The target is a bacterial CoA-binding protein.

Target sequence: MRSLAASLRRIAVLGIKPDDRTYEPAHYVPAKLQRLGVEIVPVPTRYPEVDVILGVPVQRDLRAVGAVDLVCVFRRTEDLPPHEADLVALGPPAVWLQSGIRDDAFAARLVEAGIDVVQSRCLMVERMRG

Starting minibinder sequence: GEEEEELENEIIVQLSFLMDVAEGDPELKQILNELEEVLEKKGPSKELLKALKEAAKEFEKLPPKERRKKIRKILKKFKNQ

The predicted pose of the binder on its target:
């Protein structure tokens, strides 16, 4: 867990919020990781008028993000199921559900598909702890 | 427990944001450090998280004096509990 967070080079952030939401964790956490040298692929699920987040063109097709170390998820627990097929198709080494987001059945299905899952932890906090 | 750890992590995220906005204001950074010490000694609470989230929403718009006043008010409330 801490080792995974410490070695990140490129991640996708599903549910990232736009640049005018500086105080929200779904923006602040990826912004902080980017400042620490992590490449961010912004994958917003809302804000159809937004084309760029954190200086990076948005990617709305999770299947098209390319090779990432993990997908960091800022989606409410009840909003997780629609993303399952895309996550399985992408096949990242890990999926990281941010603070307060936990769905054991969803996580079990991803694990069955060969994807490691971290639930209800903050990637920024774990990276800072080393 | 797990619920307490999750709450603490959310508080740490909010404090990190406030600390970044406080760059260049040593007095404010000191007040925020005292609040981190309160968190360490007394543990996380939902009330503290709510107060920090409300502060974070407006913090960038506030002049430095008002930022310091807002964090001192939070510190005083939670230091004395």
């Amino acid at each position: 867990m801490r080792s995974l967070a410490a070695s990140l080079r490129r991640i996708a952030v599903l549910g990232i919020k736009p640049d005018d939401r500086t105080y929200e964790p779904a923006h602040y956490v990826p912004a902080k990781l980017q400042r620490l040298g992590v490449e961010i692929v912004p994958v917003p699920t809302r804000y159809p008028e937004v084309d760029v987040i954190l200086g990076v063109p948005v990617q709305r097709d999770l299947r098209a993000v390319g090779a990432v170390d993990l997908v960091c998820v800022f989606r409410r627990t009840e909003d997780l199921p629609p993303h399952e097929a895309d996550l399985v198709a992408l096949g990242p080494p890990a999926v990281w559900l941010q603070s307060g987001i936990r769905d054991d059945a969803f996580a079990a299905r991803l694990v069955e598909a060969g994807i490691d899952v971290v639930q209800s932890r903050c990637l920024m906090v774990e990276r800072m702890r080393g | 427990g797990e619920e307490e750890e999750e709450l603490e992590n959310e508080i740490i995220v909010q404090l990190s944001f406030l600390m970044d906005v406080a760059e260049g204001d040593p007095e404010l950074k000191q007040i925020l450090n005292e609040l981190e010490e309160v968190l360490e000694k007394k543990g996380p609470s939902k009330e503290l998280l709510k107060a920090l989230k409300e502060a974070a929403k407006e913090f960038e718009k506030l002049p430095p004096k008002e930022r310091r006043k807002k964090i001192r008010k939070i510190l005083k409330k939670f230091k004395n509990q």

All structures and binding outcomes here are computed predictions; none was measured in an experiment.

Q: How should a binder mutant with aspartate in place of Asn9, tryptophan in place of Phe17, isoleucine in place of Asp20 and glutamine in place of Glu60 rank against the starting design?

A: Far below it in predicted binding. Originally, the binder's first helix sets Asn9 against the target's Val125 and Arg129, Phe17 against Thr22, Tyr23 and Tyr28, and Asp20 against Tyr28 and Lys32. From its third helix, Glu60 hydrogen-bonds to the target's Thr22. Isoleucine cannot keep the salt bridge to Lys32, but the mutant cannot be placed reliably, so no edit can be singled out.

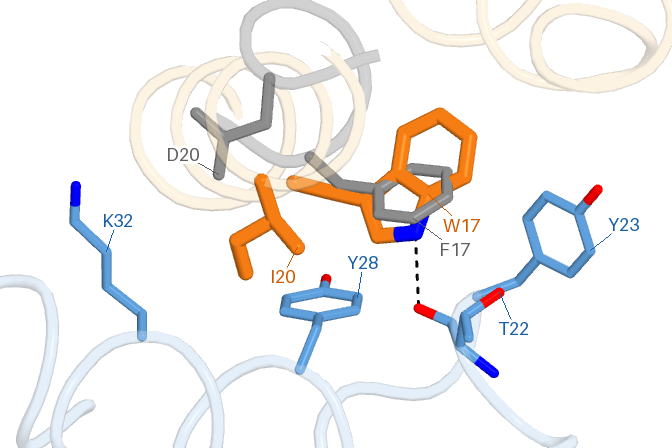
Tryptophan in place of Phe17 and isoleucine in place of Asp20, with old side chains gray, new ones orange, and the target's Thr22, Tyr23, Tyr28 and Lys32 blue. The close-ups each come from a single predicted structure, whose polar contacts are dashed; the text follows the consensus of the predictions, so the two can differ.

Q: Would alanine in place of the binder's Glu2 help or hurt the interaction?

A: Neither, really, in the prediction, and the starting design stays. Glu2, at the start of the first helix, forms a salt bridge with the target's Arg102, while alanine makes no lasting contact. The bridge seems dispensable, perhaps because the binder's Glu6 also pairs with that arginine.

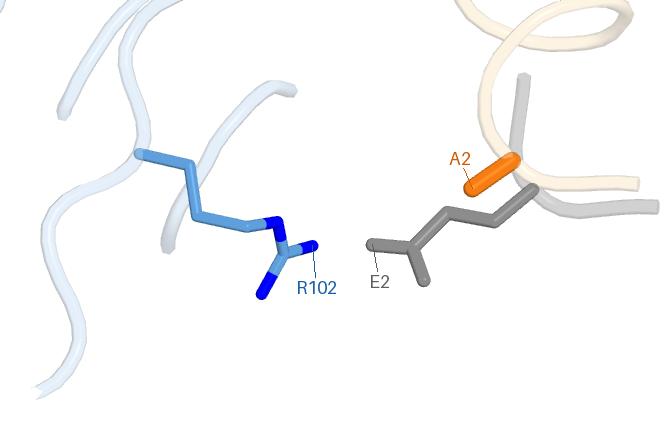
Alanine in place of Glu2, with the target's Arg102.

Q: Does a mutant with glutamate in place of the binder's Asn9 retain less affinity?

A: No, it is predicted to hold more, and it becomes the best design so far. Asparagine hydrogen-bonds to the target's Arg129. Glutamate gives that up, keeps touching Val125, and settles against Cys122, hydrogen-bonding to its backbone. Its longer reach and ability to accept a backbone hydrogen bond apparently outweigh the like charge of the target's nearby Glu126.

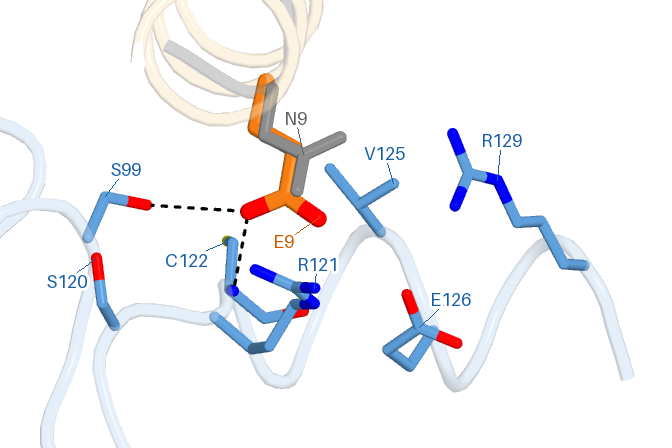
Glutamate in place of Asn9, with the target's Cys122, Val125, Glu126 and Arg129.

Q: Would phenylalanine in place of Ser16, with arginine in place of Lys79, make the binder better?

A: Probably not; predicted binding is worse, and both edits are dropped. Position 79, in the fourth helix, stays off the target. In the first helix, phenylalanine reaches the target's Met124 and Met128 but loses serine's side-chain hydrogen bond to Tyr28. The binder's Ile12 and Val13 also lose contacts, so the ring may add packing at its neighbors' expense.

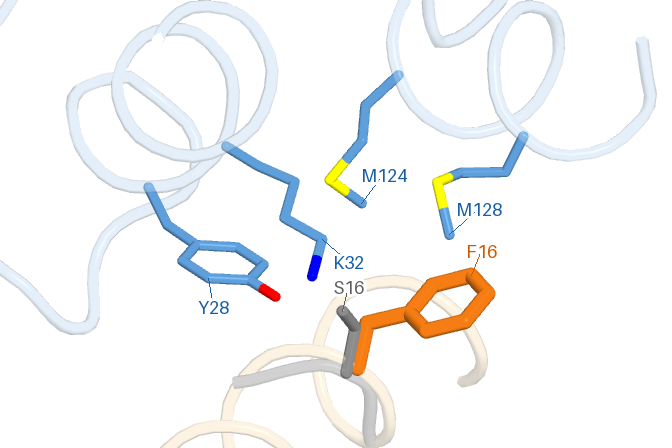
Phenylalanine in place of Ser16, with the target's Tyr28, Met124 and Met128.

Q: In what direction, if any, would binding move with arginine in place of the binder's Glu9, tyrosine in place of Ser16, and glutamine in place of both Ala56 and Glu60?

A: Sharply downward in the prediction, so none is kept. The binder shifts position. Arg9 trades the target's Cys122 backbone for that of Ser120, beside positively charged Arg121, while Tyr16 leaves Tyr28 for Val125, Met128 and Arg129. The binder's Gln56 gains a hydrogen bond to the target's Tyr23 backbone, and Gln60 keeps the one to Thr22. New contacts may not compensate for the loosened packing of the binder's Val13 and Phe17.

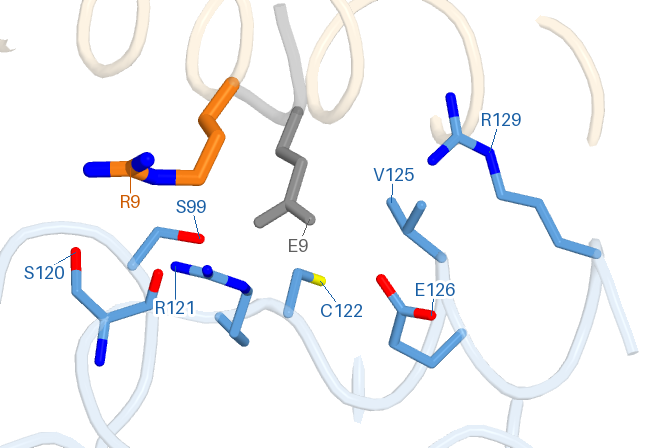
Arginine in place of Glu9, with the target's Ser120, Arg121 and Cys122.

Q: Where should tryptophan in place of the binder's Val13, with tyrosine in place of Phe17, rank against the best design so far?

A: Far below it in predicted binding, and the pair is discarded. Val13, midway along the first helix, nestles among the target's Pro25, Tyr28 and Val29, with Phe17 one turn along. Tryptophan may be too large for that space, though the mutant yields no dependable structure to confirm this.

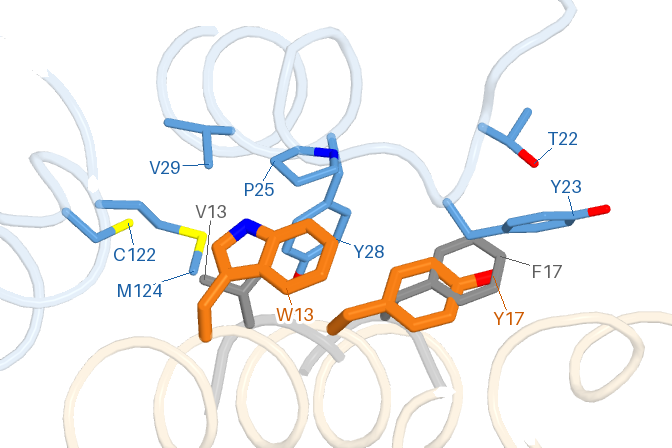
Tryptophan in place of Val13 and tyrosine in place of Phe17, with the target's Tyr23, Pro25, Tyr28 and Val29.

Q: Would isoleucine in place of the binder's Phe17, with methionine in place of Lys57, help or hurt?

A: Hurt, by a large predicted margin, so neither is kept. Isoleucine still touches the target's Tyr23 and Tyr28 but loses Thr22 and the backbone hydrogen bond to Tyr28. In the binder's third helix, Lys57 lies against the target's Tyr23, whereas methionine drifts clear. A flat ring may suit these tyrosines better than a branched chain, but either edit could be responsible.

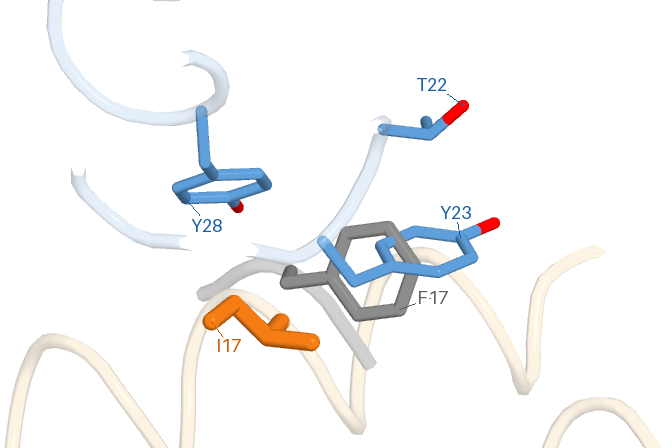
Isoleucine in place of Phe17, with the target's Thr22, Tyr23 and Tyr28.

Q: Does the binder retain less affinity with aspartate in place of Glu6, lysine in place of Met19, glycine in place of Ala56 and isoleucine in place of Glu60?

A: Yes, far less is predicted, and the edits are dropped. Asp6 keeps a hydrogen bond to the target's Ser120 and pairs with Arg121, but Ile60 can only rest against Thr22, where glutamate hydrogen-bonds. Positions 19 and 56 contribute little contact either way. The binder's Ile12 and Val13 lose packing, and glycine may also destabilize the third helix.

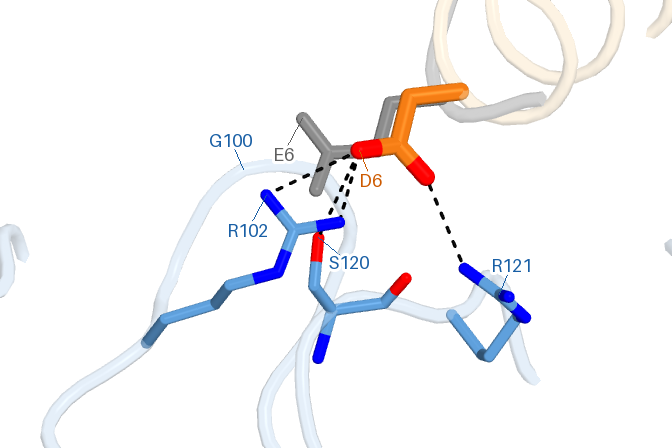
Aspartate in place of Glu6, with the target's Arg102, Ser120 and Arg121.

Q: Would arginine in place of Glu9, on its own, make the binder better?

A: Probably not; predicted binding is far worse, and glutamate stays. Arginine again exchanges the target's Cys122 backbone for that of Ser120 and sits near Arg121, while the binder's Ile12 and Val13 lose contacts. This edit alone suffices for a large drop, plausibly through charge repulsion and the loss of a hydrogen-bond acceptor.

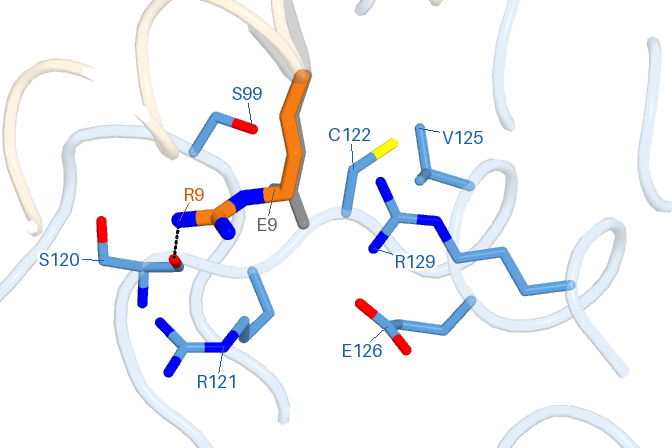
Arginine in place of Glu9, with the target's Ser120, Arg121, Cys122 and Val125.

Q: Which way, if any, would binding move with histidine in place of the binder's Glu2, threonine in place of Val13, glutamate in place of Gln14 and tyrosine in place of Phe17?

A: It is predicted to stay put, so the best design so far stands. His2 leans on the target's Arg102 without a salt bridge. Thr13 leaves Pro25 and Val29 but hydrogen-bonds to Ser99, Glu14 hydrogen-bonds to Tyr28, and Tyr17 keeps both target tyrosines. These gains may offset the binder's Glu9 losing Cys122. Since tyrosine is tolerated here, tryptophan looks the likelier problem in their earlier pairing.

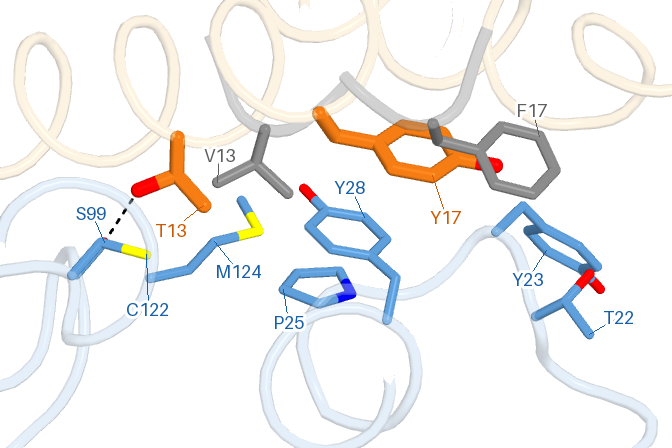
Threonine in place of Val13 and tyrosine in place of Phe17, with the target's Tyr23, Pro25, Tyr28 and Ser99.

Q: How should a mutant with arginine in place of both the binder's Glu5 and Gln14 rank against the best design so far?

A: Above it in predicted binding, and both first-helix edits are carried forward. Arg5 gives up a salt bridge to the target's Arg121, yet lies along that side chain and hydrogen-bonds to the Ser120 backbone. Arg14 rests on the target's Pro25, which glutamine only grazes. The long side chains may fit well enough to outweigh repulsion between Arg5 and the target's Arg102 and Arg121, though their separate contributions are unknown.

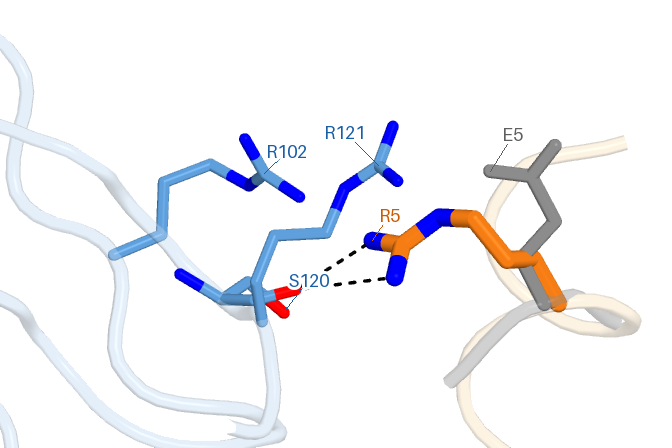
Arginine in place of Glu5, with the target's Arg102, Ser120 and Arg121.

Q: Would aspartate in place of the binder's Glu47 help or hurt?

A: Neither, as predicted, and it is not adopted. This third-helix position has no lasting contact with the target in either form, and the charge is unchanged.

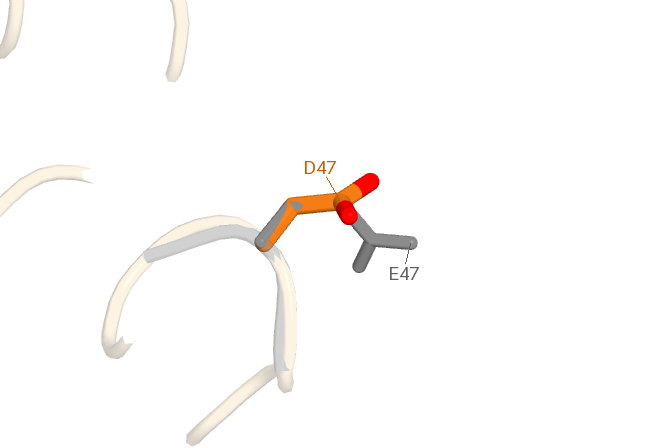
Aspartate in place of Glu47, with no target residue near enough to draw.

Q: Does the binder retain less affinity with phenylalanine in place of Ser16 and glutamine in place of Lys29?

A: No, it is predicted to retain about the same, and neither edit is kept. Position 29, in the binder's second helix, is off the interface. Phe16 again reaches the target's Met124 and Met128, while the binder's Glu9 and Ile12 lose Val125. The ring seems to trade contacts, with no net benefit in either mutant carrying it.

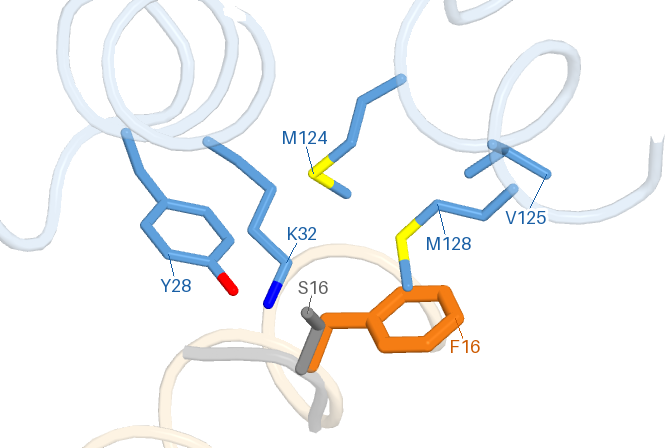
Phenylalanine in place of Ser16, with the target's Tyr28, Met124, Val125 and Met128.

Q: Would isoleucine in place of Glu9, with asparagine in place of Glu60, make the binder better?

A: Probably not; predicted binding is worse, so both glutamates stay. In the best design so far, Glu9 hydrogen-bonds to the target's Ser99 and the Cys122 backbone. Isoleucine's side chain cannot, and it only brushes that patch. The shorter Asn60 loses the hydrogen bond to the target's Thr22. Either loss could explain the decline.

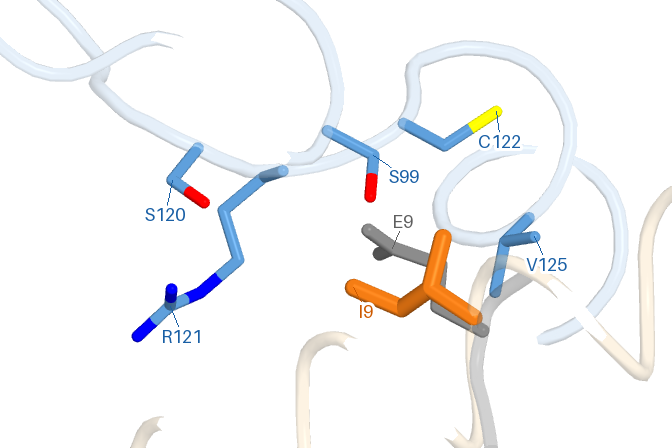
Isoleucine in place of Glu9, with the target's Ser99, Arg121, Cys122 and Val125.

Q: In what direction, if any, would serine in place of the binder's Glu9, with glutamine in place of Phe17, move binding?

A: Steeply downward in the prediction, and neither is kept. Serine is polar but seems too short to engage the target's Ser99 and Cys122. Gln17 keeps Tyr28 and hydrogen-bonds to the Tyr23 backbone, but loses the ring's packing against Thr22 and Tyr23. The binder's Arg5 and Glu60 also lose hydrogen bonds, suggesting a widely loosened interface.

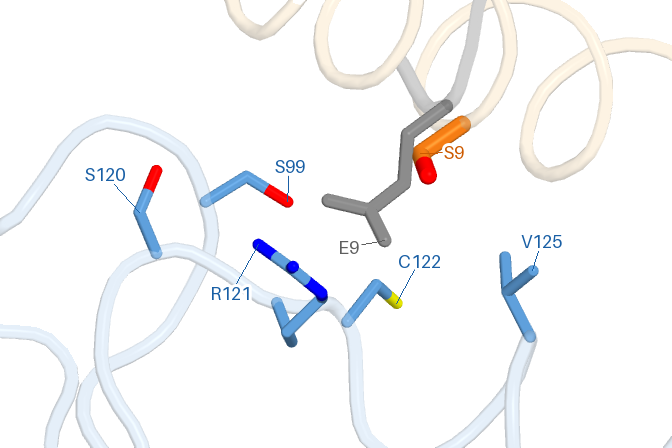
Serine in place of Glu9, with the target's Ser99, Cys122 and Val125.

Q: Where should a mutant rank with tyrosine in place of the binder's Arg5, arginine in place of Glu10, serine in place of Asp20 and glutamine in place of Glu60?

A: Far below the best design so far in predicted binding, and it is set aside. No reliable arrangement emerges, so the cause is uncertain. Serine cannot reproduce Asp20's salt bridges to the target's Lys32 and Arg35, and Arg10 would add positive charge near an arginine-rich surface. Arg5's bond to the target's Ser120 and Glu60's to Thr22 are also at stake.

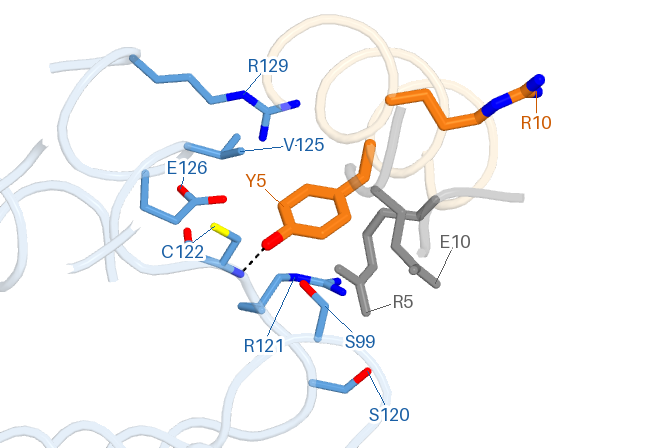
Tyrosine in place of Arg5 and arginine in place of Glu10, with the target's Ser99, Ser120 and Arg121.

Q: Would valine in place of the binder's Glu6, arginine in place of Leu7, and methionine in place of both Phe59 and Ile71 help or hurt?

A: Help, in the prediction, and all are carried forward. Only position 6 touches the target. Valine gives up glutamate's bonds to the target's Arg102 and Ser120 and sits against Ser99 and Gly100. The binder's Glu2 and Arg5 gain hydrogen bonds to the Ser120 side chain, and Val13 regains the target's Val29. A compact side chain may seat the helix better, though the other edits could contribute through the binder's fold.

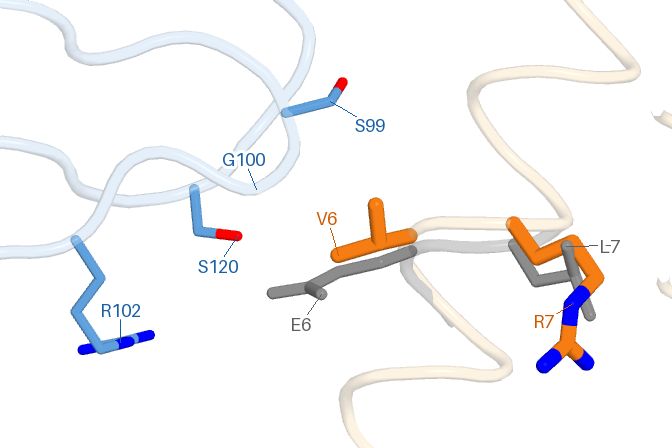
Valine in place of Glu6 and arginine in place of Leu7, with the target's Ser99, Gly100, Arg102 and Ser120.

Q: Does the binder retain less affinity with leucine in place of both Arg5 and Lys57, tyrosine in place of Ser16 and isoleucine in place of Phe17?

A: Yes, much less is predicted, and the edits are dropped. Leu5 loses the hydrogen bonds to the target's Ser120, Ile17 loses Thr22, and Leu57 only skims Tyr23. Tyr16 reaches the target's Met124 and Met128, but the binder's Val13 parts from Tyr28 and Val29. Together, these edits seem to weaken both polar anchoring and central packing.

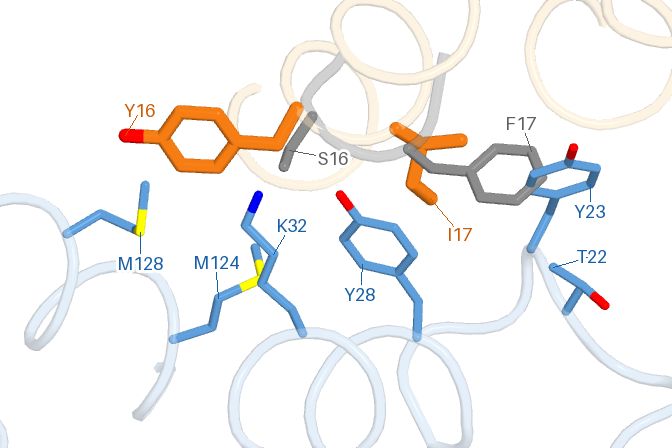
Tyrosine in place of Ser16 and isoleucine in place of Phe17, with the target's Tyr23, Tyr28, Met124 and Met128.

Q: Would methionine in place of Val6, aspartate in place of Val13, glutamate in place of Asp20 and arginine in place of Lys57 make the binder better?

A: Probably not; predicted binding is far worse, and none is kept. The mutant has no trustworthy placement. Aspartate would push a charge among the target's Pro25, Tyr28, Val29 and Met124, a likely cost. The larger side chains at binder positions 6, 20 and 57 could also disturb contacts with the target's Gly100, Lys32 and Tyr23, respectively.

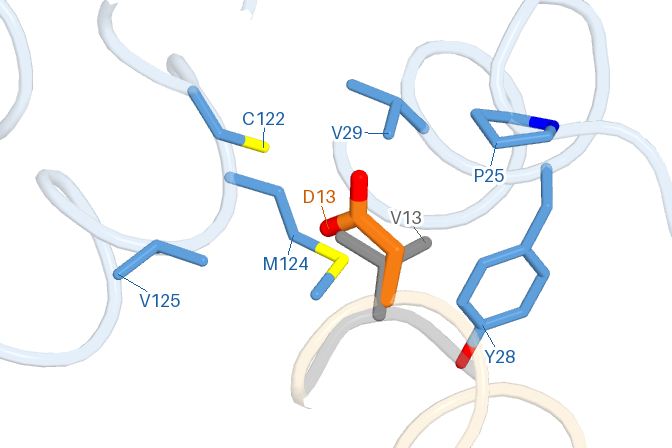
Aspartate in place of Val13, overlaid on the earlier design's pose, with the target's Pro25, Tyr28, Val29 and Met124.

The best design overall carries Arg5, Val6, Arg7, Glu9, Arg14, Met59 and Met71. It is predicted to bind far better than the starting design, with a confidently modelled interface.

Final sequence: GEEERVREEEIIVRLSFLMDVAEGDPELKQILNELEEVLEKKGPSKELLKALKEAAKEMEKLPPKERRKKMRKILKKFKNQ

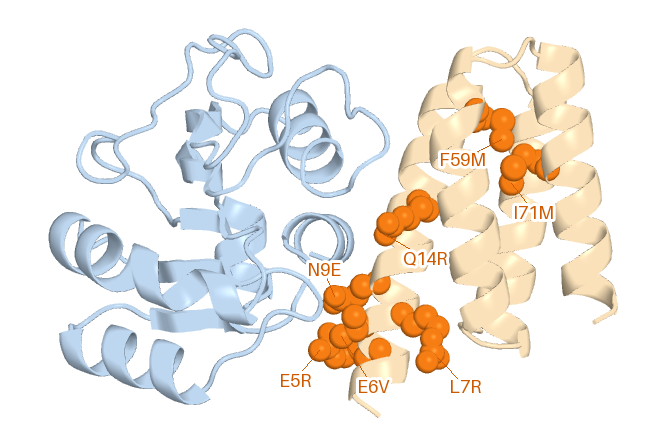
The whole final complex, with the target pale blue, the binder pale orange, and side chains that differ from the start as orange spheres.

The predictions favor an interface carried mainly by the binder's first helix. Position 9 has the clearest evidence, preferring glutamate, which hydrogen-bonds to the target's Ser99 and Cys122 backbone. Position 13 suits a small, uncharged side chain against the target's Pro25, Tyr28, Val29 and Met124, and position 17 an aromatic ring against Tyr23 and Tyr28. The binder's Ser16 and Asp20 hydrogen-bond to that same Tyr28, and Asp20 also pairs with the target's Lys32 and Arg35.

On evidence from combined edits, the predictions also favor the binder's Arg5 beside the target's Ser120, Val6 against Ser99 and Gly100, and Arg14 on Pro25. From the third helix, Lys57 and Glu60 support the target's Tyr23 and Thr22. They argue against arginine at binder position 9 and, less directly, against bulk or charge at 13 and losing the ring at 17. A large ring at 16 brings no predicted gain.